# Designing a minibinder against a MarR family regulator

The target is a MarR family transcriptional regulator from Bacillota.

Target sequence: MNMTYHNLMFENQTLFSKMVFSYLMPHALSIGQPKVLEYLSEHDGCMQKDIAQCCMIEPASVTSLLTKMEKDGLVIRKELHNNRRNLYVYLTDLGREKAKYVNEVFSQVESHALDGLSEEEKRFLLELLAKINGNMKDKNI

Starting binder: MTLEELKSIAEFLGSPGFFDFYDGGMRQIRLAKERGELSEEDAERFARRMNAMFEANSAFFDAYHRLEKEAEEQ

Predicted starting complex, target first:
Amino acid sequence: MNMTYHNLMFENQTLFSKMVFSYLMPHALSIGQPKVLEYLSEHDGCMQKDIAQCCMIEPASVTSLLTKMEKDGLVIRKELHNNRRNLYVYLTDLGREKAKYVNEVFSQVESHALDGLSEEEKRFLLELLAKINGNMKDKNI
Amino acid sequence: MTLEELKSIAEFLGSPGFFDFYDGGMRQIRLAKERGELSEEDAERFARRMNAMFEANSAFFDAYHRLEKEAEEQ
């Protein structure tokens, strides 16, 4: 394994995602649901299009995902202001319970991943990652 | 096929990696249509196939968890 940025980035993402999913699988949480549940835990009643934008999920994929989550009793969707393009998404009691568990799992796995880093190192790491994220969003080449 | 073997399949089908594949496919269909590389009709056909895959994976994942829960209760 070469110690390049792209090799570490890909491997860290894979390992992190696998560990998170290993905790979520027994609770029947799968297939994009965790990111949406996390977002809704802080933005209950947001528009469906905001979920697509903030979670960086294709709009058609969000529709399919939310339809599944609604069938599973995790969310409900309402068309407010008599405009079908303004679908609003709300957590159910079950959805809120699952979202709380998802947040706990993310926090636990993140603490494990960052174990051994000082508070200054964690802060600096986030600053560097934020700079890289900014560069990647700027497609000016 | 044992329940353990089904677990391995369910873990793959329910994984974040599969969702990224599905979402990426839906994105590429939209982009191809916008670039004129794919007709509206063909884009709809490919999107239906991607959605059928998502639904089938979801159904498999749900069926596995129902069986696992039943086995634990016995």
């Amino acid at each position: 394994m070469n110690m390049t940025y792209h090799n570490l980035m890909f491997e860290n993402q894979t390992l992190f995602s696998k560990m998170v999913f290993s905790y979520l699988m027994p609770h029947a949480l799968s297939i994009g649901q965790p990111k949406v549940l996390e977002y809704l835990s802080e933005h209950d009643g947001c528009m469906q299009k905001d979920i697509a934008q903030c979670c960086m999920i294709e709009p058609a994929s969000v529709t399919s995902l939310l339809t599944k989550m609604e069938k599973d009793g995790l969310v409900i969707r309402k068309e407010l202001h008599n405009n079908r393009r303004n679908l609003y998404v709300y957590l159910t009691d079950l959805g809120r319970e699952k979202a709380k568990y998802v947040n706990e799992v993310f926090s636990q796995v993140e603490s494990h991943a960052l174990d051994g880093l000082s508070e200054e190192e964690k802060r600096f790491l986030l600053e560097l990652l934020a700079k890289i994220n900014g560069n990647m969003k700027d497609k000016n080449i | 096929m044992t329940l353990e073997e089904l677990k391995s399949i369910a873990e793959f089908l329910g994984s974040p990696g599969f969702f990224d594949f599905y979402d990426g496919g839906m994105r590429q269909i939209r982009l191809a249509k916008e670039r004129g590389e794919l007709s509206e009709e063909d884009a709809e056909r490919f999107a239906r196939r991607m959605n059928a895959m998502f639904e089938a994976n979801s159904a498999f994942f749900d069926a596995y968890h129902r069986l696992e829960k039943e086995a634990e209760e016995q």

Every structure and every change in binding described here is a computed prediction, not a measurement.

## The faces of binder helices 2 and 3

Is binding lost with F54S/H65R? Prediction: Yes, it declines sharply. In the starting binder, helix 3 sets Phe54 against target Ile31, Ser64, Leu65 and Lys68, and His65 against target Pro26 and Ala28. The variant has no reliable pose. Serine probably leaves a hydrophobic patch uncovered, though Arg65 may share the blame.

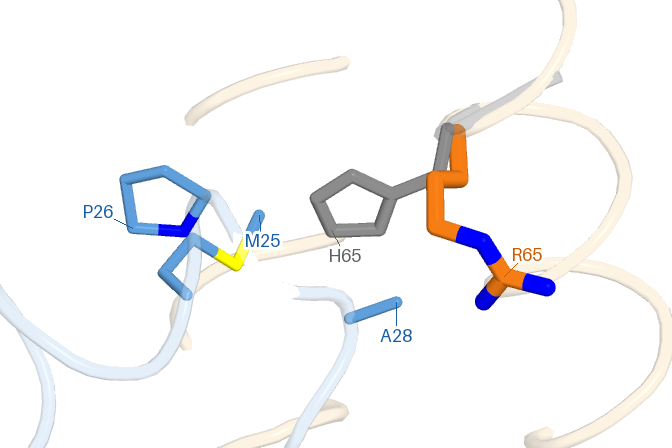
H65R, overlaid on the earlier pose near target Met25, Pro26 and Ala28, with the old side chain gray, the new orange and the target's residues blue. Only one of the repeated predictions is pictured each time, with dashes for its possible hydrogen bonds; some don't hold up in repeat predictions, and the text doesn't count them.

Up, down or flat: where does binding go after R27H/R30Y? Prediction: Down. Both helix 2 arginines form salt bridges with target Glu58. The variant cannot be placed with confidence, plausibly because neither replacement offers a dependable positive charge.

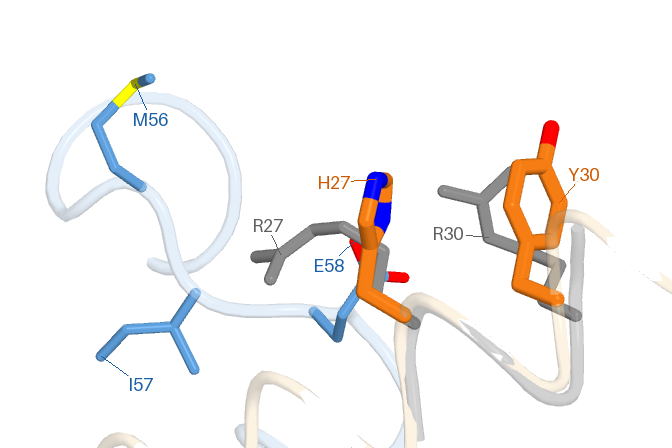
R27H/R30Y beside target Met56, Ile57 and Glu58.

Does P16R/D62N hold the target more firmly than the starting binder does? Prediction: No, less firmly. Binder Pro16 packs against target Phe21, whereas arginine brings a like charge near target Lys35. Neutralizing Asp62 also removes its salt bridge to target Lys68. Either could hurt.

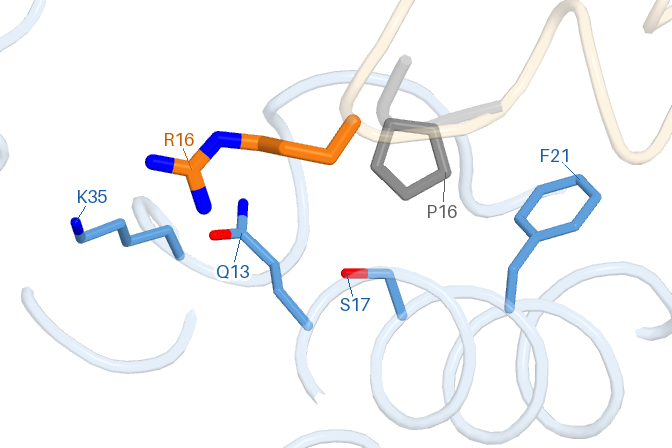
P16R with target Gln13, Ser17, Phe21 and Lys35.

Does binding suffer with E11I/D23K/F61M? Prediction: Yes, severely. Binder Glu11 and Phe61 both rest on target Phe21 and Met25, while Asp23 hydrogen-bonds to target Ser61 and the Glu58 backbone. No convincing pose emerges. Lysine cannot accept hydrogen bonds as aspartate does, making it one suspect among three.

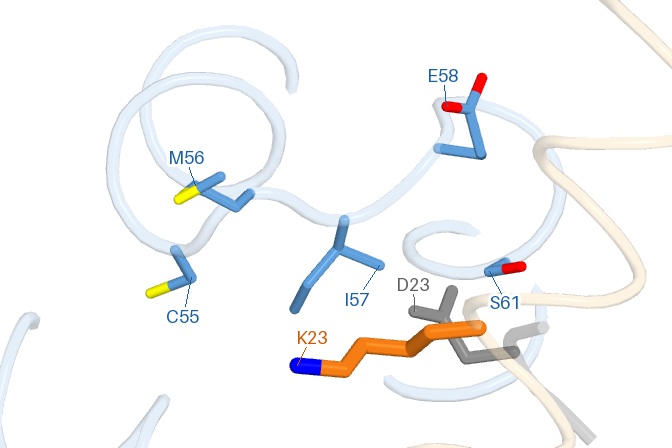
D23K near target Ile57, Glu58 and Ser61.

Does binding rise, fall or hold after R27Y/R30I? Prediction: It falls steeply. Again both salt bridges to target Glu58 are given up, and again the pose is uncertain. Uncharged side chains seem poor partners for this carboxylate.

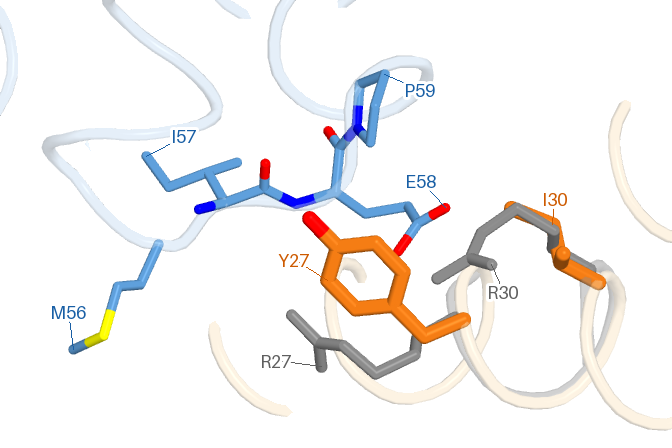
R27Y/R30I, overlaid on the earlier pose by target Ile57, Glu58 and Pro59.

Is the grip any firmer with Y22W/S58N? Prediction: Yes, firmer. Binder Tyr22 packs on target Ser61 and hydrogen-bonds to Ser64. Tryptophan forgoes that bond but spreads over target Ser61, Ser64 and Leu65. Asn58 lies against target Lys68 as serine did, and binder Phe61 slips off target Ser30. The broader ring probably helps, though it is not tested alone. This variant becomes the working design.

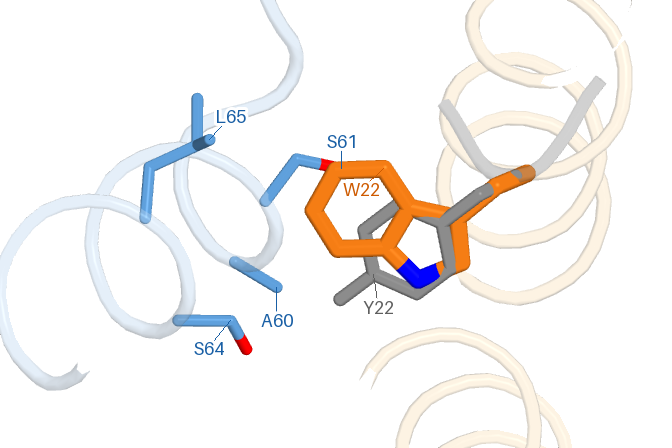
Y22W against target Ala60, Ser61, Ser64 and Leu65.

## Around target Ile31, Glu58 and Leu65

Is binding lost with M26R/N57L? Prediction: Yes, it declines. Like methionine, binder Arg26 packs on target Glu58 and Ala60, with no salt bridge to show for its charge. Leu57 only grazes target Ile31, as asparagine did. Binder Trp22 loses its packing on target Ser64, which may be the cost.

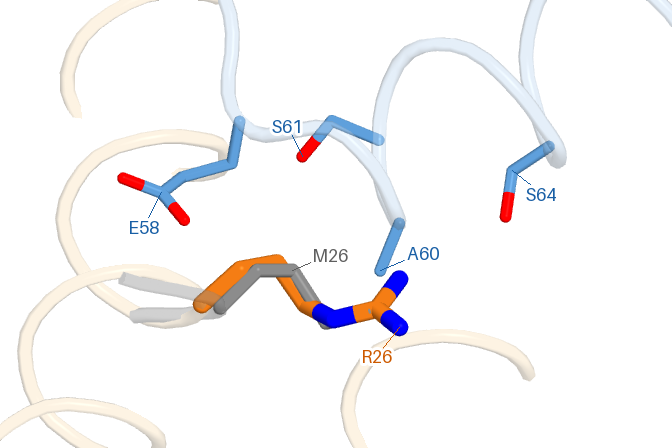
M26R among target Glu58, Ala60, Ser61 and Ser64.

Up, down or flat after F19L/R30N? Prediction: Down. Binder Phe19 covers target Ile31, Gly32 and Ile57, and the smaller leucine misses Ile57. Asn30 gives up the salt bridge and scarcely reaches target Glu58. Binder Phe61 regains target Ser30, apparently too little compensation.

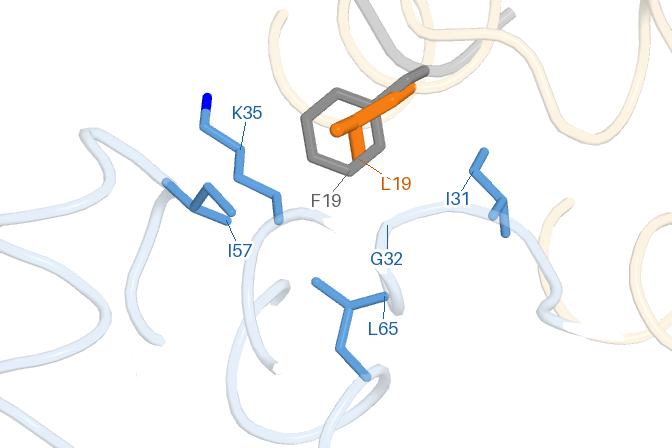
F19L with target Ile31, Gly32, Ile57 and Leu65.

Would W22Y/F61L bind more tightly than the working design? Prediction: No, less tightly. Binder Tyr22 recovers its hydrogen bond to target Ser64 but lets go of Leu65. Leu61 finds no stable contact where phenylalanine met target Phe21 and Met25, and binder Met26 leaves target Ala60. Both mutations shrink an aromatic footprint, so either may be responsible.

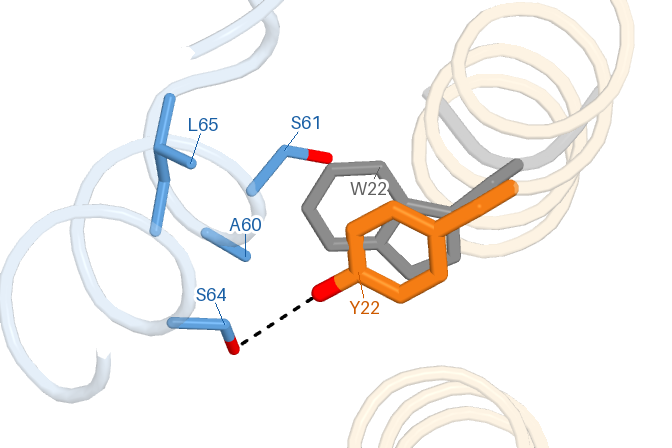
W22Y beside target Ser61, Ser64 and Leu65.

Does binding weaken with A10L/L13K/F54Y? Prediction: Yes, it weakens. On helix 1, Ala10 brushes target Phe21 and Met25, and Leu13 brushes Ile31; neither replacement keeps a lasting contact. Tyr54 retains target Ile31, Ser64 and Leu65 but not Lys68. Binder Met26 also loses its packing and Asn51 its hydrogen bond to target Ser64, suggesting a wider disturbance.

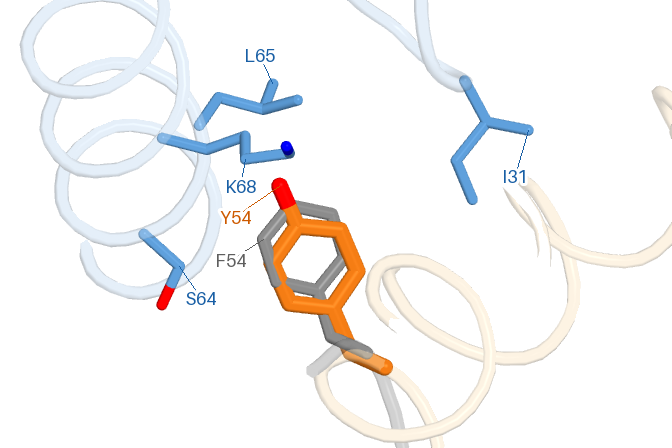
F54Y among target Ile31, Ser64, Leu65 and Lys68.

Which way does binding move with F54L/D62E, if at all? Prediction: Down. Of the target residues under binder Phe54, leucine keeps only Ile31. Glu62 preserves the charge but not the salt bridge to target Lys68, so length seems to matter too. Binder His65 picks up target Pro26 without rescuing the variant.

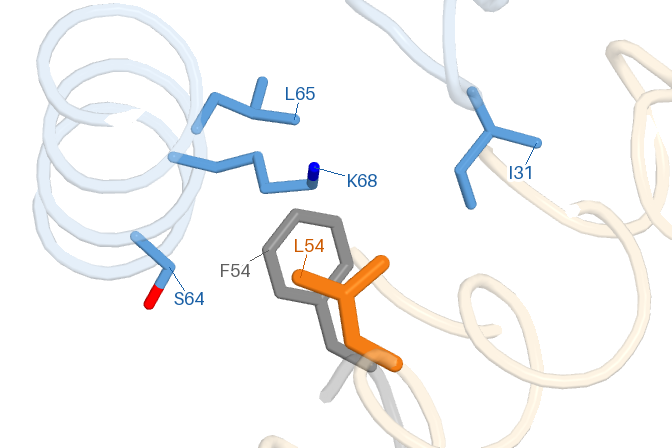
F54L with target Ile31, Ser64, Leu65 and Lys68.

Is the target held more firmly with G14A/N57V/E68I? Prediction: No, about as firmly. Binder Ala14 and Val57 turn glancing contacts into packing on target Phe21 and Ile31, respectively, and Ala10 settles on Phe21. Ile68 loses glutamate's faint touch on target Met25. These small changes may cancel or simply count for little, and the working design stays as it is.

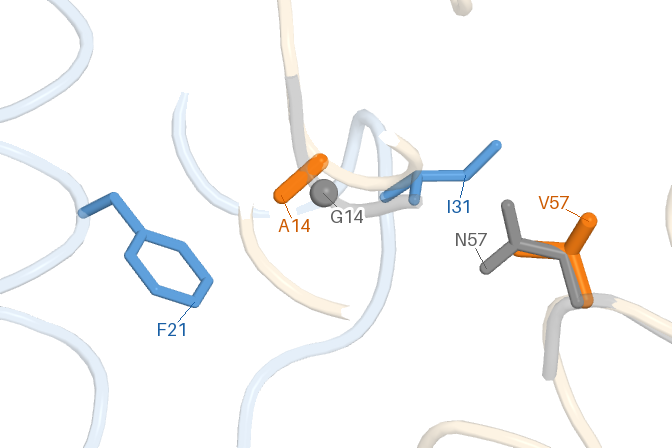
G14A/N57V near target Phe21 and Ile31.

Is binding lost with R27K/F54W? Prediction: Yes, it drops. Binder Lys27 still lies against target Glu58 but forms no salt bridge. Trp54 keeps target Ser64 and Leu65 while losing Ile31 and Lys68. Neither the same charge nor a bigger ring guarantees the same fit.

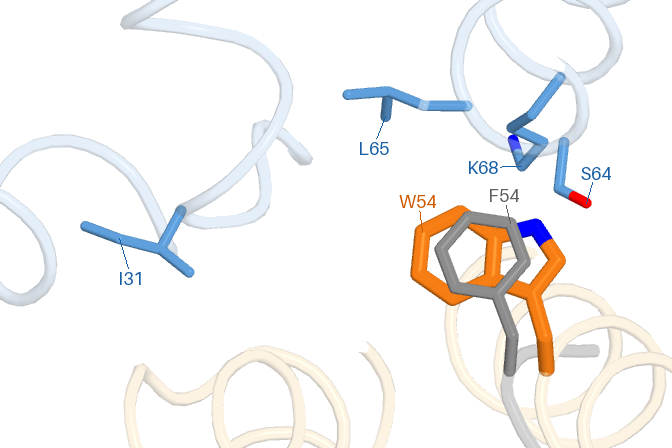
F54W beside target Ile31, Ser64, Leu65 and Lys68.

Up, down or flat with L13I/M26E? Prediction: Far down. Binder Leu13 hardly meets target Ile31, while Met26 packs on target Glu58 and Ala60. The variant yields no trustworthy pose. Repulsion between the new glutamate and target Glu58 is a likely cause, though Ile13 cannot be cleared.

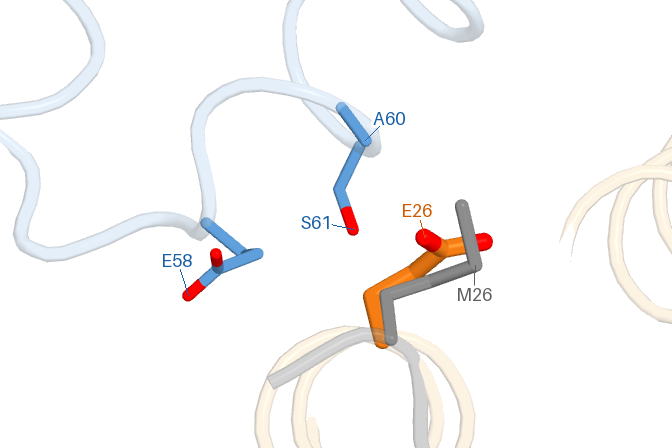
M26E, overlaid on the earlier pose by target Glu58, Ala60 and Ser61.

## The patch around target Phe21 and Met25

Does K7E/G14F/G17E bind more firmly than the working design? Prediction: Yes, more firmly. Binder Gly14 only skims target Phe21 and Ile31, whereas phenylalanine packs on Phe21, Leu24, Met25, Leu29, Ser30, Ile31 and Pro34. Previously disengaged, binder position 7 now rests on target Phe21 and position 17 grazes Gln13. Binder Ala10 gains target Phe21, and Glu11 gains Lys18. Filling a largely hydrophobic hollow, which alanine was too small to do, is the likeliest explanation, although the glutamates may contribute. All three mutations join the working design.

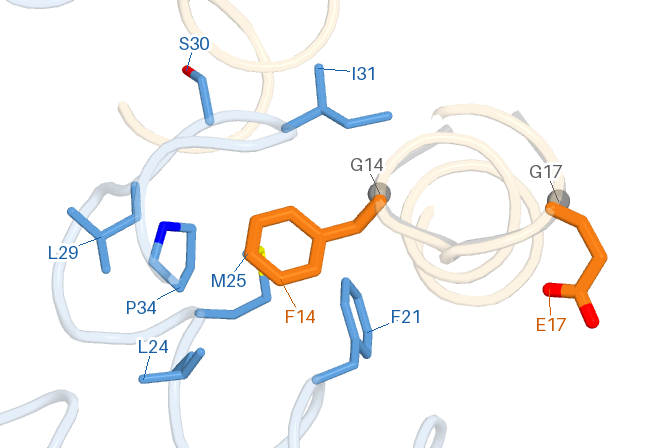
G14F/G17E with target Phe21, Leu24, Met25, Leu29, Ile31 and Pro34.

Does binding decline with D23E/R27Y/F61K? Prediction: Yes, drastically. Binder Glu23 keeps the backbone hydrogen bond to target Glu58, but loses the bond to Ser61 and brings its charge close to Glu58's. Tyr27 packs there without a salt bridge. Lys61 abandons target Met25 and merely brushes Leu29 and Ser30. Binder Ala10 and Glu11 lose contacts too, so the damage looks widespread.

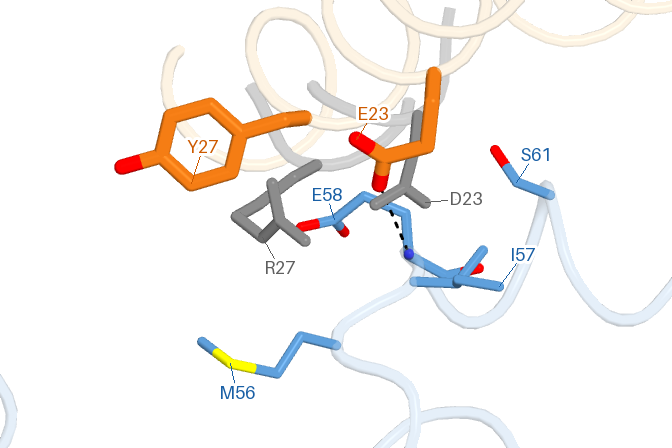
D23E/R27Y near target Ile57, Glu58 and Ser61.

Does binding rise, fall or hold after Q28A/E68R? Prediction: It rises. Binder position 28 has no steady contact before or after. Arg68 lightly touches target Met25, as glutamate did, and now Pro26, while binder Phe54 loses target Lys68. These contacts do not explain the gain. Both mutations are kept.

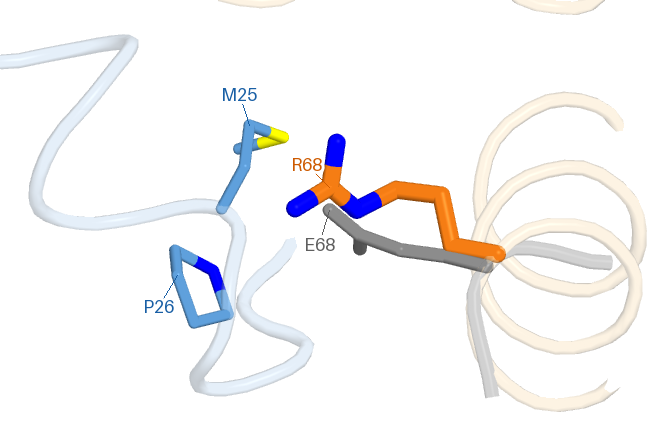
E68R beside target Met25 and Pro26.

## What this target wants from a binder

The best design carries K7E/G14F/G17E/Y22W/Q28A/S58N/E68R. It has a confidently modelled interface and is predicted to bind far better than the starting binder.

Final sequence: MTLEELESIAEFLFSPEFFDFWDGGMRAIRLAKERGELSEEDAERFARRMNAMFEANNAFFDAYHRLRKEAEEQ

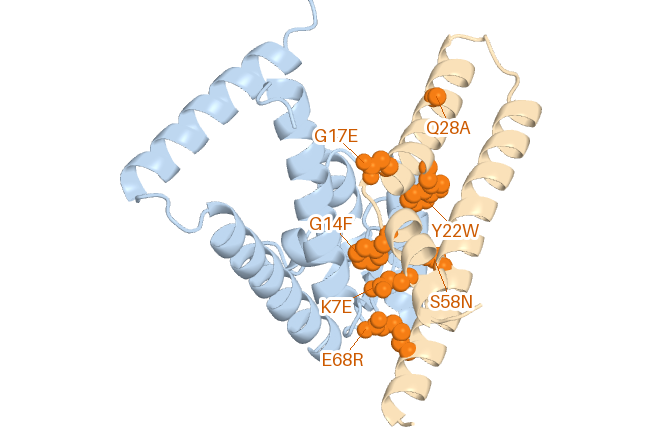
The final complex, with the target pale blue, the binder pale orange and side chains that differ from the start as orange spheres.

Because the mutations come in groups, the lesson at each position is an inference. The predictions favor an aromatic core on the binder: Phe14 in the hollow between target Phe21 and Pro34, Phe19 over target Ile31 and Ile57, Trp22 along target Ser61 to Leu65, Phe54 across target Ile31 and Leu65, and Phe61 on target Met25. At position 54, variants carrying serine, leucine, tyrosine or tryptophan all fare worse.

Around that core, they favor polar side chains of the right length and charge. Binder Arg27 and Arg30 pair with target Glu58, the short Asp23 hydrogen-bonds to that residue's backbone and to target Ser61, and Asp62 pairs with target Lys68. An uncharged Met26 packs alongside the arginines.

They argue against shrinking the aromatics, replacing the arginines, lengthening the aspartates, or placing like charges near target Glu58 or Lys35.